The target is the bacterial acetyltransferase YpeA.

Target sequence: MQIRLANPADVPAMFRVRMSVNENKMTLDELKAIGVTPESLPEMLIGQGRGWVAEVDGEVTAFAMADAEEATIFALFVEPEVEGRGIGRRLMNAAEKWLAEMGCREVWLETDSNTAVRANGFYRYTGWTESQLQPDGQVKFIKRL

Starting minibinder sequence: MTLFEYLDEFEEKYRENVSGPPEEKSLEFLMKELREKISSGSFKSIEDLSKKLLKIFLGRFSR

A model of the two together, with the target as the first chain:
């Protein structure tokens, strides 16, 4: 299992992973309707944005994305078949390291309330602090880097 | 096209094409927040707004 920077050639695999998850599953047509396309996603991997992929046996099975301008990790997806192997933690660590290198001193993420309950121990052990429940049902976590 | 018109079109496309989460209350709140940000001058262009929408909706989880 290997973590590396995402590049434009990974975009097809990132779409496959995004569509594979059991929670918040979206079809290709649904992603297109919200502006997430093979043309728009690569733009999020450069400049103030960065992406990482996890490879298992040479296959991309997970990815994360972060934005240094907003100081946020806004995407984290792991294929169901490889869940529970610490892949999500490794992707988060890579994103946090990069955000710190970019000068971010406080970073945030949002997740639904069910995911927040399930993953609370993980977030706390890695230094994330639960903020308040948002009116839209999301829970914001904050971490000082 | 104005930023408000772009957001209205996005919301319409979302409601017509995306089934399931976020729930109606979640979407309504998000649209209200984005309209407030447009009014306060937070976005410089339709490109800025579209990138923000992508970040919000690509990574959201719900259940």
């Amino acid at each position: 299992m290997q973590i590396r920077l995402a590049n434009p050639a990974d975009v097809p695999a990132m779409f496959r992973v995004r569509m594979s998850v059991n929670e918040n599953k979206m079809t290709l047509d649904e992603l297109k309707a919200i502006g997430v396309t093979p043309e728009s996603l690569p733009e999020m991997l450069i400049g103030q944005g960065r992406g990482w992929v996890a490879e298992v046996d040479g296959e991309v099975t997970a990815f994360a994305m972060a934005d240094a301008e907003e100081a946020t990790i806004f995407a984290l997806f792991v294929e169901p078949e490889v869940e529970g192997r610490g892949i999500g933690r490794r992707l988060m660590n890579a994103a946090e390291k990069w955000l710190a290198e970019m000068g971010c001193r406080e970073v945030w993420l949002e997740t639904d309330s069910n995911t927040a309950v399930r993953a609370n121990g993980f977030y706390r052990y890695t230094g994330w602090t639960e903020s308040q429940l948002q009116p839209d049902g999301q829970v914001k976590f904050i971490k000082r880097l | 096209m104005t930023l408000f018109e772009y957001l209205d079109e996005f919301e319409e496309k979302y409601r017509e094409n995306v089934s399931g989460p976020p729930e109606e209350k979640s979407l309504e709140f998000l649209m209200k927040e984005l309209r407030e940000k447009i009014s306060s001058g937070s976005f410089k262009s339709i490109e800025d707004l579209s990138k923000k929408l992508l970040k919000i909706f690509l990574g959201r989880f719900s259940r």

All structures and binding effects described here are computed predictions, and nothing has been measured.

Round 1 tries F29M/R63W on the starting design. In the binder, F29 on helix 2 rests against target P135 and D136, while the terminal R63 grazes target E23 and N24. Predicted affinity holds steady, so the starting design remains the current lead. M29 keeps only P135, and W63 reaches target L76 and Y123. A loss at one site may offset a gain at the other.

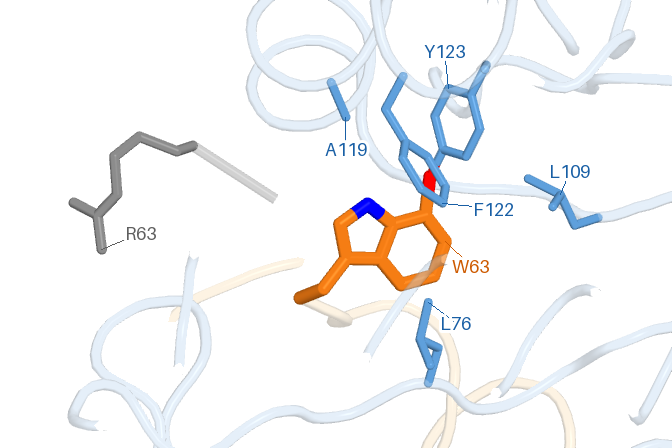
R63W near target L76, F122 and Y123, with the old binder laid onto the new pose, the old side chain gray, the new one orange and target residues blue. These views use one predicted model apiece and draw its polar contacts as dashes; some don't hold up in repeat predictions, and the text doesn't count them.

Round 2 is K13I/F57Y. Binder K13 on helix 1 brushes target A33, and binder F57 on helix 3 lies against target I34. Predicted affinity decreases, and the pair is dropped. The variant cannot be placed reliably on the target, so contacts cannot show which edit is responsible.

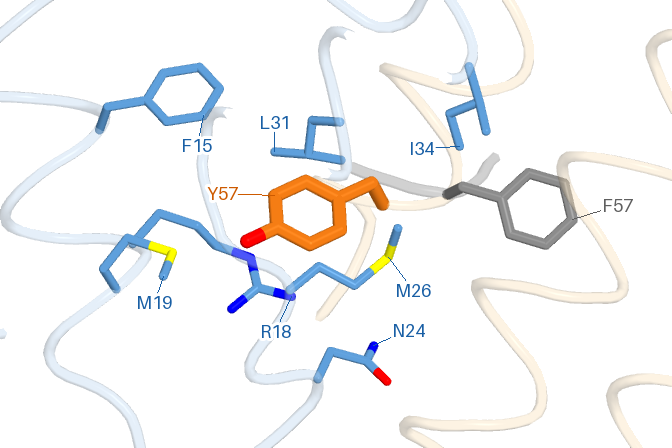
F57Y among target R18, M26, L31 and I34.

Round 3 makes N17D/F29R, replacing a helix 1 residue that touches target A33 and the ring that covers target P135 and D136. The result is a decrease in predicted affinity, and neither edit stays. The binding geometry is uncertain. Adding charge at two packing contacts could be costly, but the effects cannot be separated.

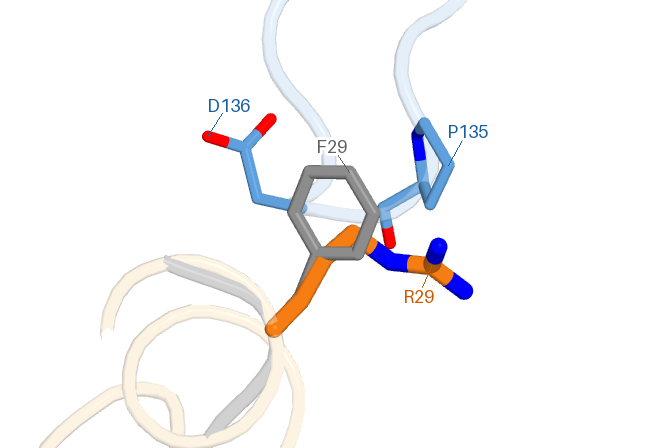
F29R beside target P135 and D136, with the variant laid onto the earlier design's pose.

Round 4 tests G59V/R60N. Binder G59, at the end of helix 3, lightly contacts target N24, F74, A75 and F77, and binder R60 in the following loop meets target Q138. Predicted affinity decreases, leaving the current lead in place. No dependable pose emerges. A branched valine might crowd the space around the glycine, though losing the arginine could also matter.

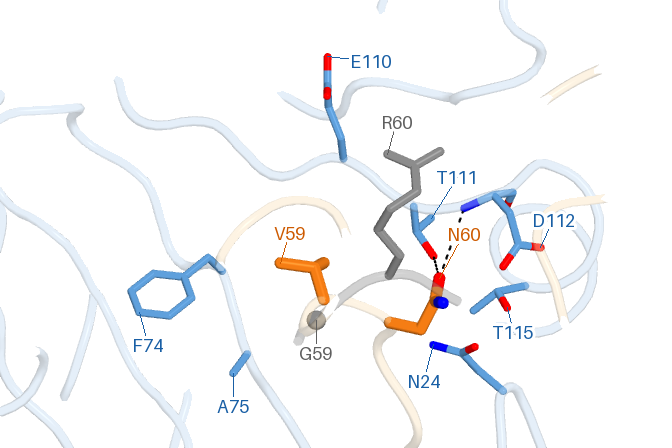
G59V/R60N near target N24, F74, A75 and D112.

Round 5 brings V18N/G59R. V18, in the binder loop after helix 1, sits against target M26 and E30, while binder G59 skims the target around F74 and F77. This pair lowers predicted affinity and is discarded. Its placement is unresolved. Both replacements of G59 fit a need for a small residue there, but each comes with a second edit.

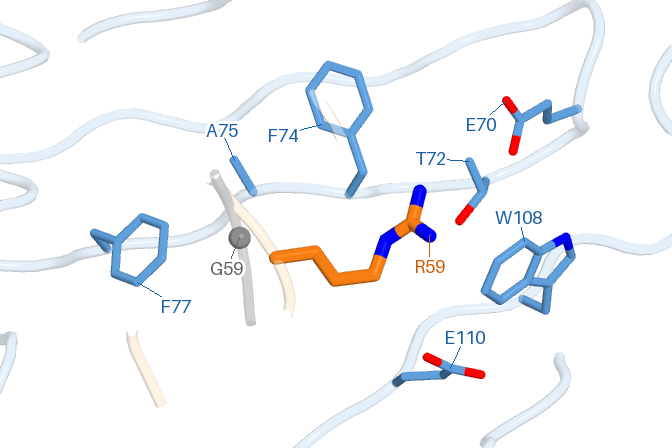
G59R near target E70, F74, F77 and W108.

Round 6 is the single edit L58W on helix 3. The leucine touches target R18 and V36, and its backbone hydrogen bonds to R18. Predicted affinity increases, and this variant becomes the current lead. W58 retains those contacts and adds target M14, F15, L31, L41, F63 and M65. The broad indole ring probably fills a hydrophobic pocket that leucine leaves partly empty. Nearby, binder F57 gains a backbone hydrogen bond to target R18, and binder R60 touches target N24 and pairs its backbone with that of target F74.

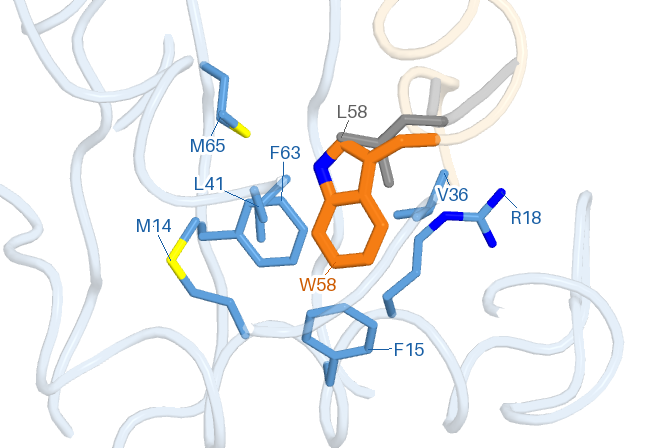
L58W among target M14, F15, R18, V36, L41, F63 and M65.

Round 7 applies N17D/K52R. Binder N17 contacts target A33, and binder K52 on helix 3 forms a salt bridge with target E70. Predicted affinity decreases relative to the current lead, so both edits are left behind. D17 still touches A33 and R52 still pairs with E70, which leaves the loss unexplained. N17D also features in round 3, but is isolated in neither.

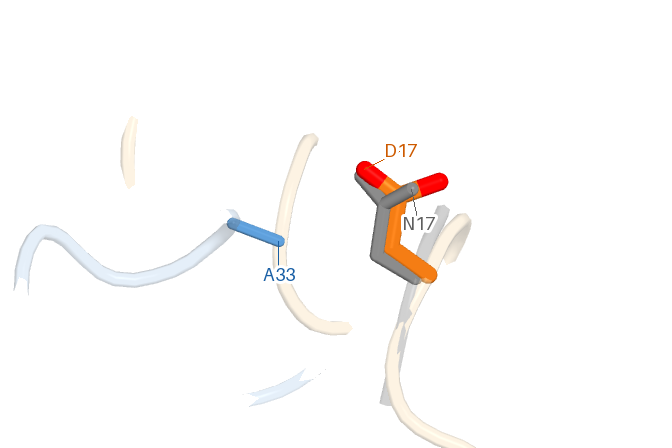
N17D next to target A33.

Round 8 puts F61R into the binder's tail. F61 nestles against target I73, F74, L76, L109 and T111, with a backbone hydrogen bond to target N24. Predicted affinity is essentially unchanged, and the edit is not adopted. R61 contacts target F77 instead, binder R60 loses its backbone bonds to target F74 and L76, and binder S62 leaves target V21. That so much shifts at so little cost suggests the tail has more than one workable arrangement.

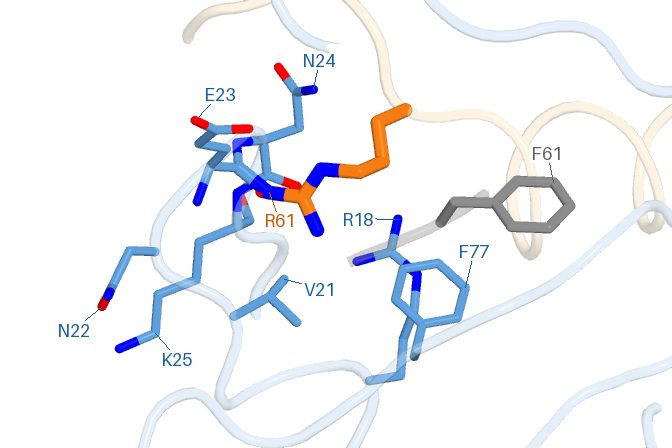
F61R near target V21, N24 and F77, with the old binder laid onto the new pose.

Round 9 tries W58Q. The binder's tryptophan is surrounded by target M14, F15, R18, L31, V36, L41, F63 and M65. Predicted affinity decreases sharply, and W58 stays. The variant has no trustworthy bound structure. Glutamine is smaller and polar, so it likely fails to fill the pocket and finds few hydrogen bond partners in its mostly nonpolar lining.

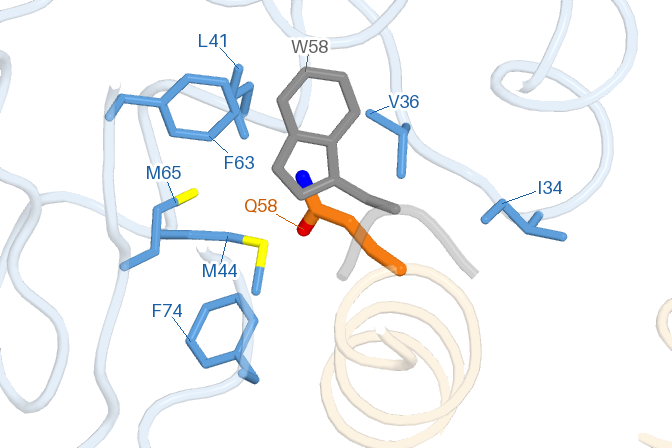
W58Q near target V36, L41, F63 and M65.

Round 10 combines N17Q/L54H. Binder N17 adjoins target A33, and binder L54 on helix 3 makes only faint contact with target V36 and S40 in the current lead. There is no appreciable change in predicted affinity, and the pair is set aside. Q17 keeps A33, while H54 touches target G35 and V36 and hydrogen bonds to the backbone of target I34. Elsewhere, binder E23 gains a hydrogen bond to target N114 and binder K55 loses its packing against target D67, among other shifts that may cancel out.

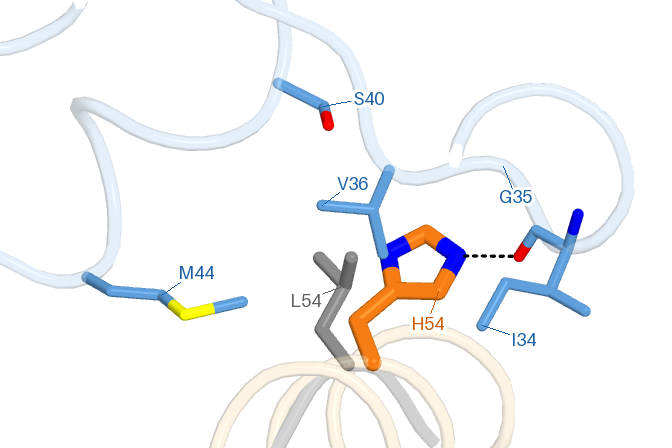
L54H beside target I34, G35, V36 and S40.

Round 11 is R60H. This tail arginine lies against target N24 and F77, hydrogen bonds to target Q138, and pairs its backbone with those of target F74 and L76. Predicted affinity stays level, so R60 is retained. H60 preserves the packing and backbone pairing, and trades the Q138 bond for one to N24. In this arrangement, the backbone may matter more than the side chain's charge.

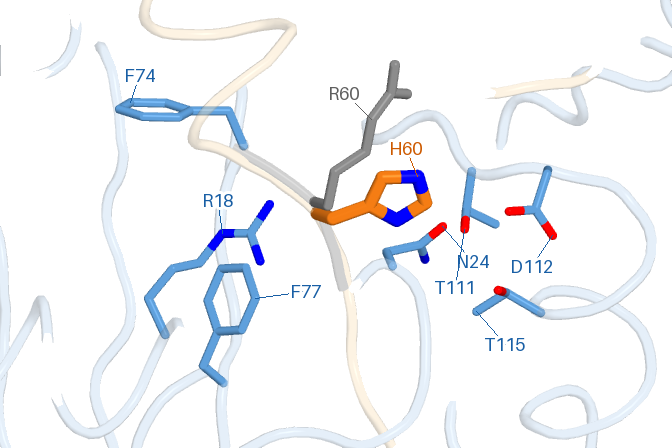
R60H near target N24, F74 and F77.

Round 12 pairs F29W/F61R. Binder F29 now touches only target D136, and binder F61 lies against target I73, F74, L76, L109 and T111. Together the edits increase predicted affinity, and both enter the current lead. W29 spans target Q134, P135 and D136. R61 contacts target F77 and hydrogen bonds to the backbones of target L76 and D112. Binder R60 gives up its backbone pairing with target F74 and L76 and gains a salt bridge to target D136. Since F61R alone is neutral in round 8, the wider ring at position 29 probably supplies the gain, though it may depend on the rearranged tail.

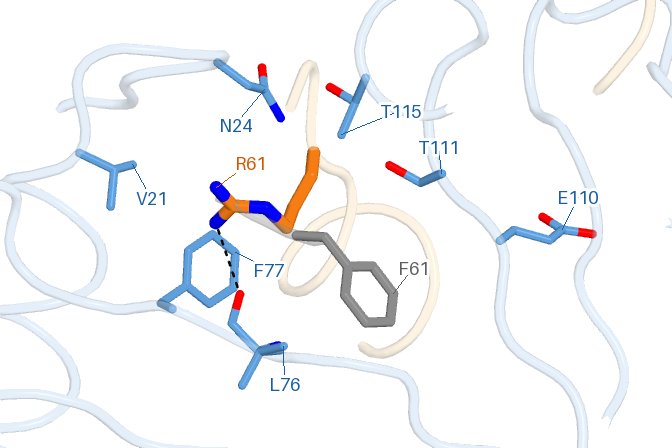
F61R among target N24, L76, F77 and T111.

Round 13 makes K51R/K55Y on helix 3. Both lysines touch target M44, and K55 also lies along target F74 and forms salt bridges with target D67 and E70. A large decrease in predicted affinity follows, and the lysines are kept. R51 pairs with D67, and Y55 keeps its packing and hydrogen bonds to D67, but the K55 salt bridges disappear, as does the one from binder K52 to target E70. Poorer charge pairing with this acidic patch is a plausible cause, although neither edit is tested alone.

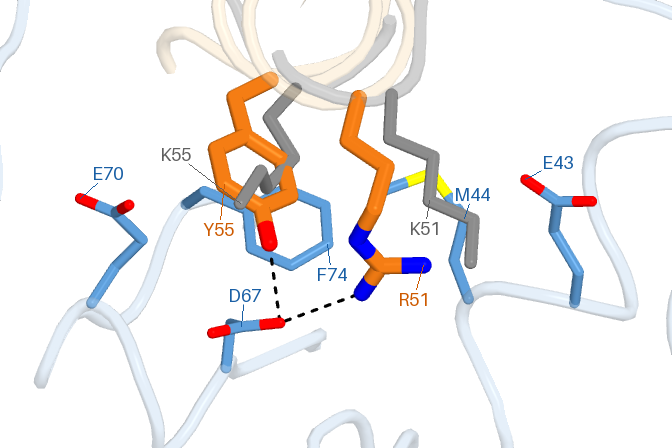
K51R/K55Y facing target M44, D67, E70 and F74.

Round 14 tests V18H at the binder loop position that leans on target M26 and E30. Predicted affinity decreases, so valine remains. H18 touches the same two residues, while binder L54 loses contact with target L41. These contacts offer little explanation, though a compact nonpolar side chain may suit the methionine better.

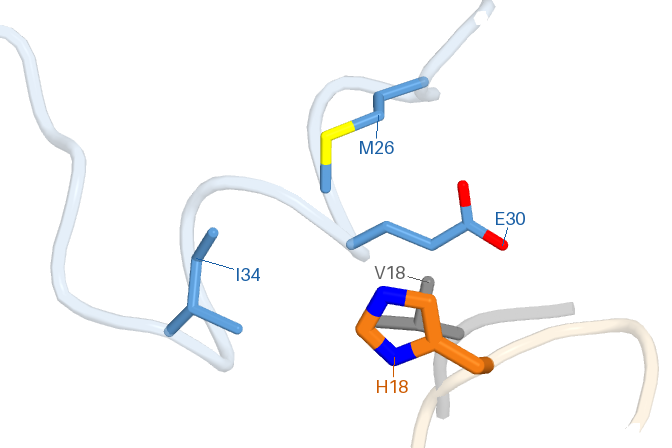
V18H beside target M26, E30 and I34.

Round 15 introduces S62H in the tail, where serine only just reaches target N24 and D112. Predicted affinity hardly moves, and the current lead stands. H62 meets target M26 and binder R61 picks up target E23, but binder W58 loses target L31 and binder R60 loses its backbone bond to target N24. The exchange appears roughly even.

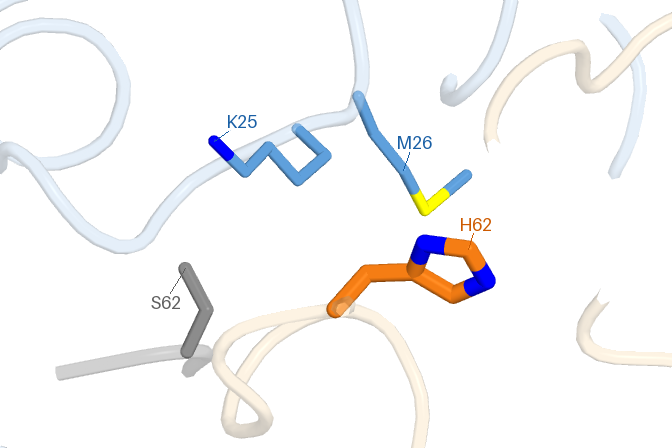
S62H near target K25 and M26, with the old binder laid onto the new pose.

Round 16 is W58L/R61W. Binder W58 occupies the pocket around target F15, L41, F63 and M65, and binder R61 engages target L76, F77 and D112. With these edits predicted affinity decreases, and neither is carried forward. L58 reaches only target R18, V36 and A75, and W61 shifts to target N24. Given round 6, the vacated pocket is the likelier cause, although R61W may contribute.

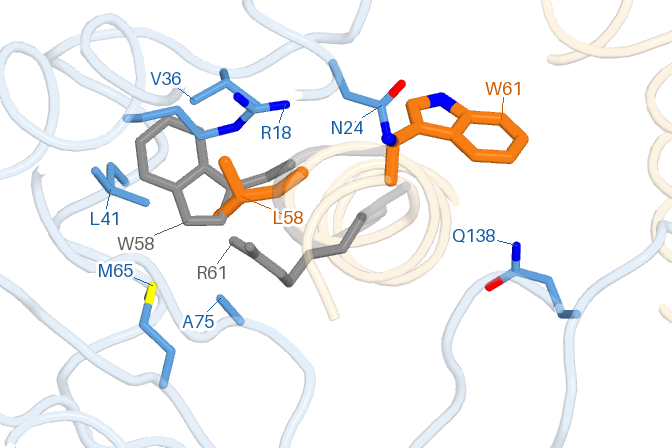
W58L/R61W near target R18, N24, V36 and A75.

Round 17 tries W29E on helix 2, where the indole covers target Q134, P135 and D136. The edit decreases predicted affinity and is dropped. E29 keeps P135 and D136 but loses Q134, and binder E33 now also lies close to target D136. Reduced packing and repulsion between acidic side chains probably both play a part.

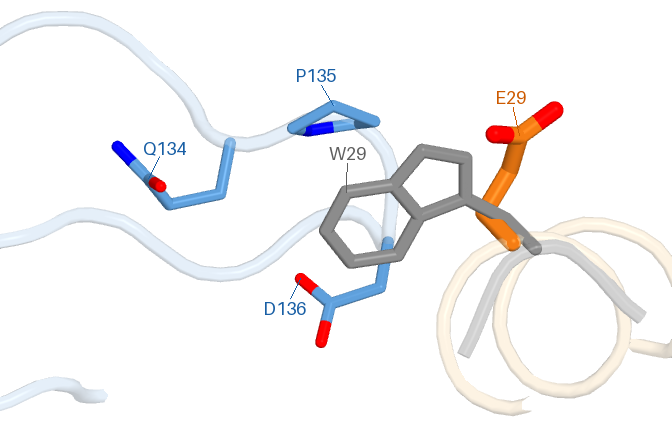
W29E beside target Q134, P135 and D136.

Round 18 applies F10Y/L54F. Binder F10 on helix 1 touches target I34, and binder L54 now contacts target V36, S40, L41 and M44. Predicted affinity increases, making this variant the current lead. Y10 keeps its packing and adds a hydrogen bond to the I34 backbone, while F54 keeps the leucine's partners and extends to target F74. Binder R60 also gains a hydrogen bond to the backbone of target D136. Either the added hydroxyl or the fuller hydrophobic packing could account for the gain.

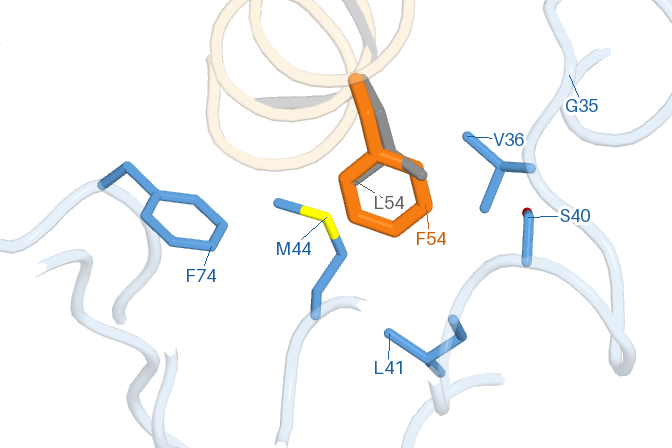
L54F among target V36, S40, L41, M44 and F74.

The best design overall is the round 18 variant, which carries F10Y/F29W/L54F/L58W/F61R. Its predicted affinity is far higher than that of the starting design, and its interface is modelled with confidence.

Final sequence: MTLFEYLDEYEEKYRENVSGPPEEKSLEWLMKELREKISSGSFKSIEDLSKKLFKIFWGRRSR

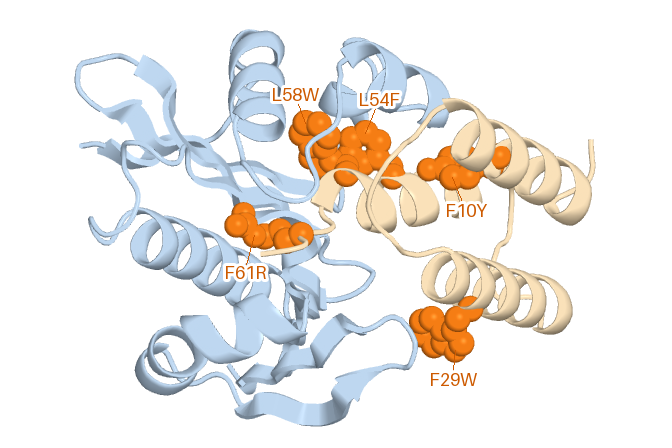
The whole final complex, with the target pale blue, the binder pale orange and side chains that differ from the start shown as orange spheres.

Against YpeA, the predictions most clearly favor a large aromatic side chain at binder position 58, where tryptophan fills the pocket lined by target F15, L31, V36, L41, F63 and M65. They also favor tryptophan at 29 over target Q134 to D136 and, as a pair, tyrosine at 10 by target I34 and phenylalanine at 54 by target M44 and F74. The favored designs keep lysines at 52 and 55 facing target D67 and E70, and valine at 18 against target M26. The binder's tail, positions 60 to 63, appears more tolerant, and new contacts there need not raise predicted affinity. The predictions argue against a smaller or polar residue at 58, an acid at 29 and histidine at 18. From paired edits only, they also caution against disturbing the lysine salt bridges, placing aspartate at 17 or adding bulk at binder G59.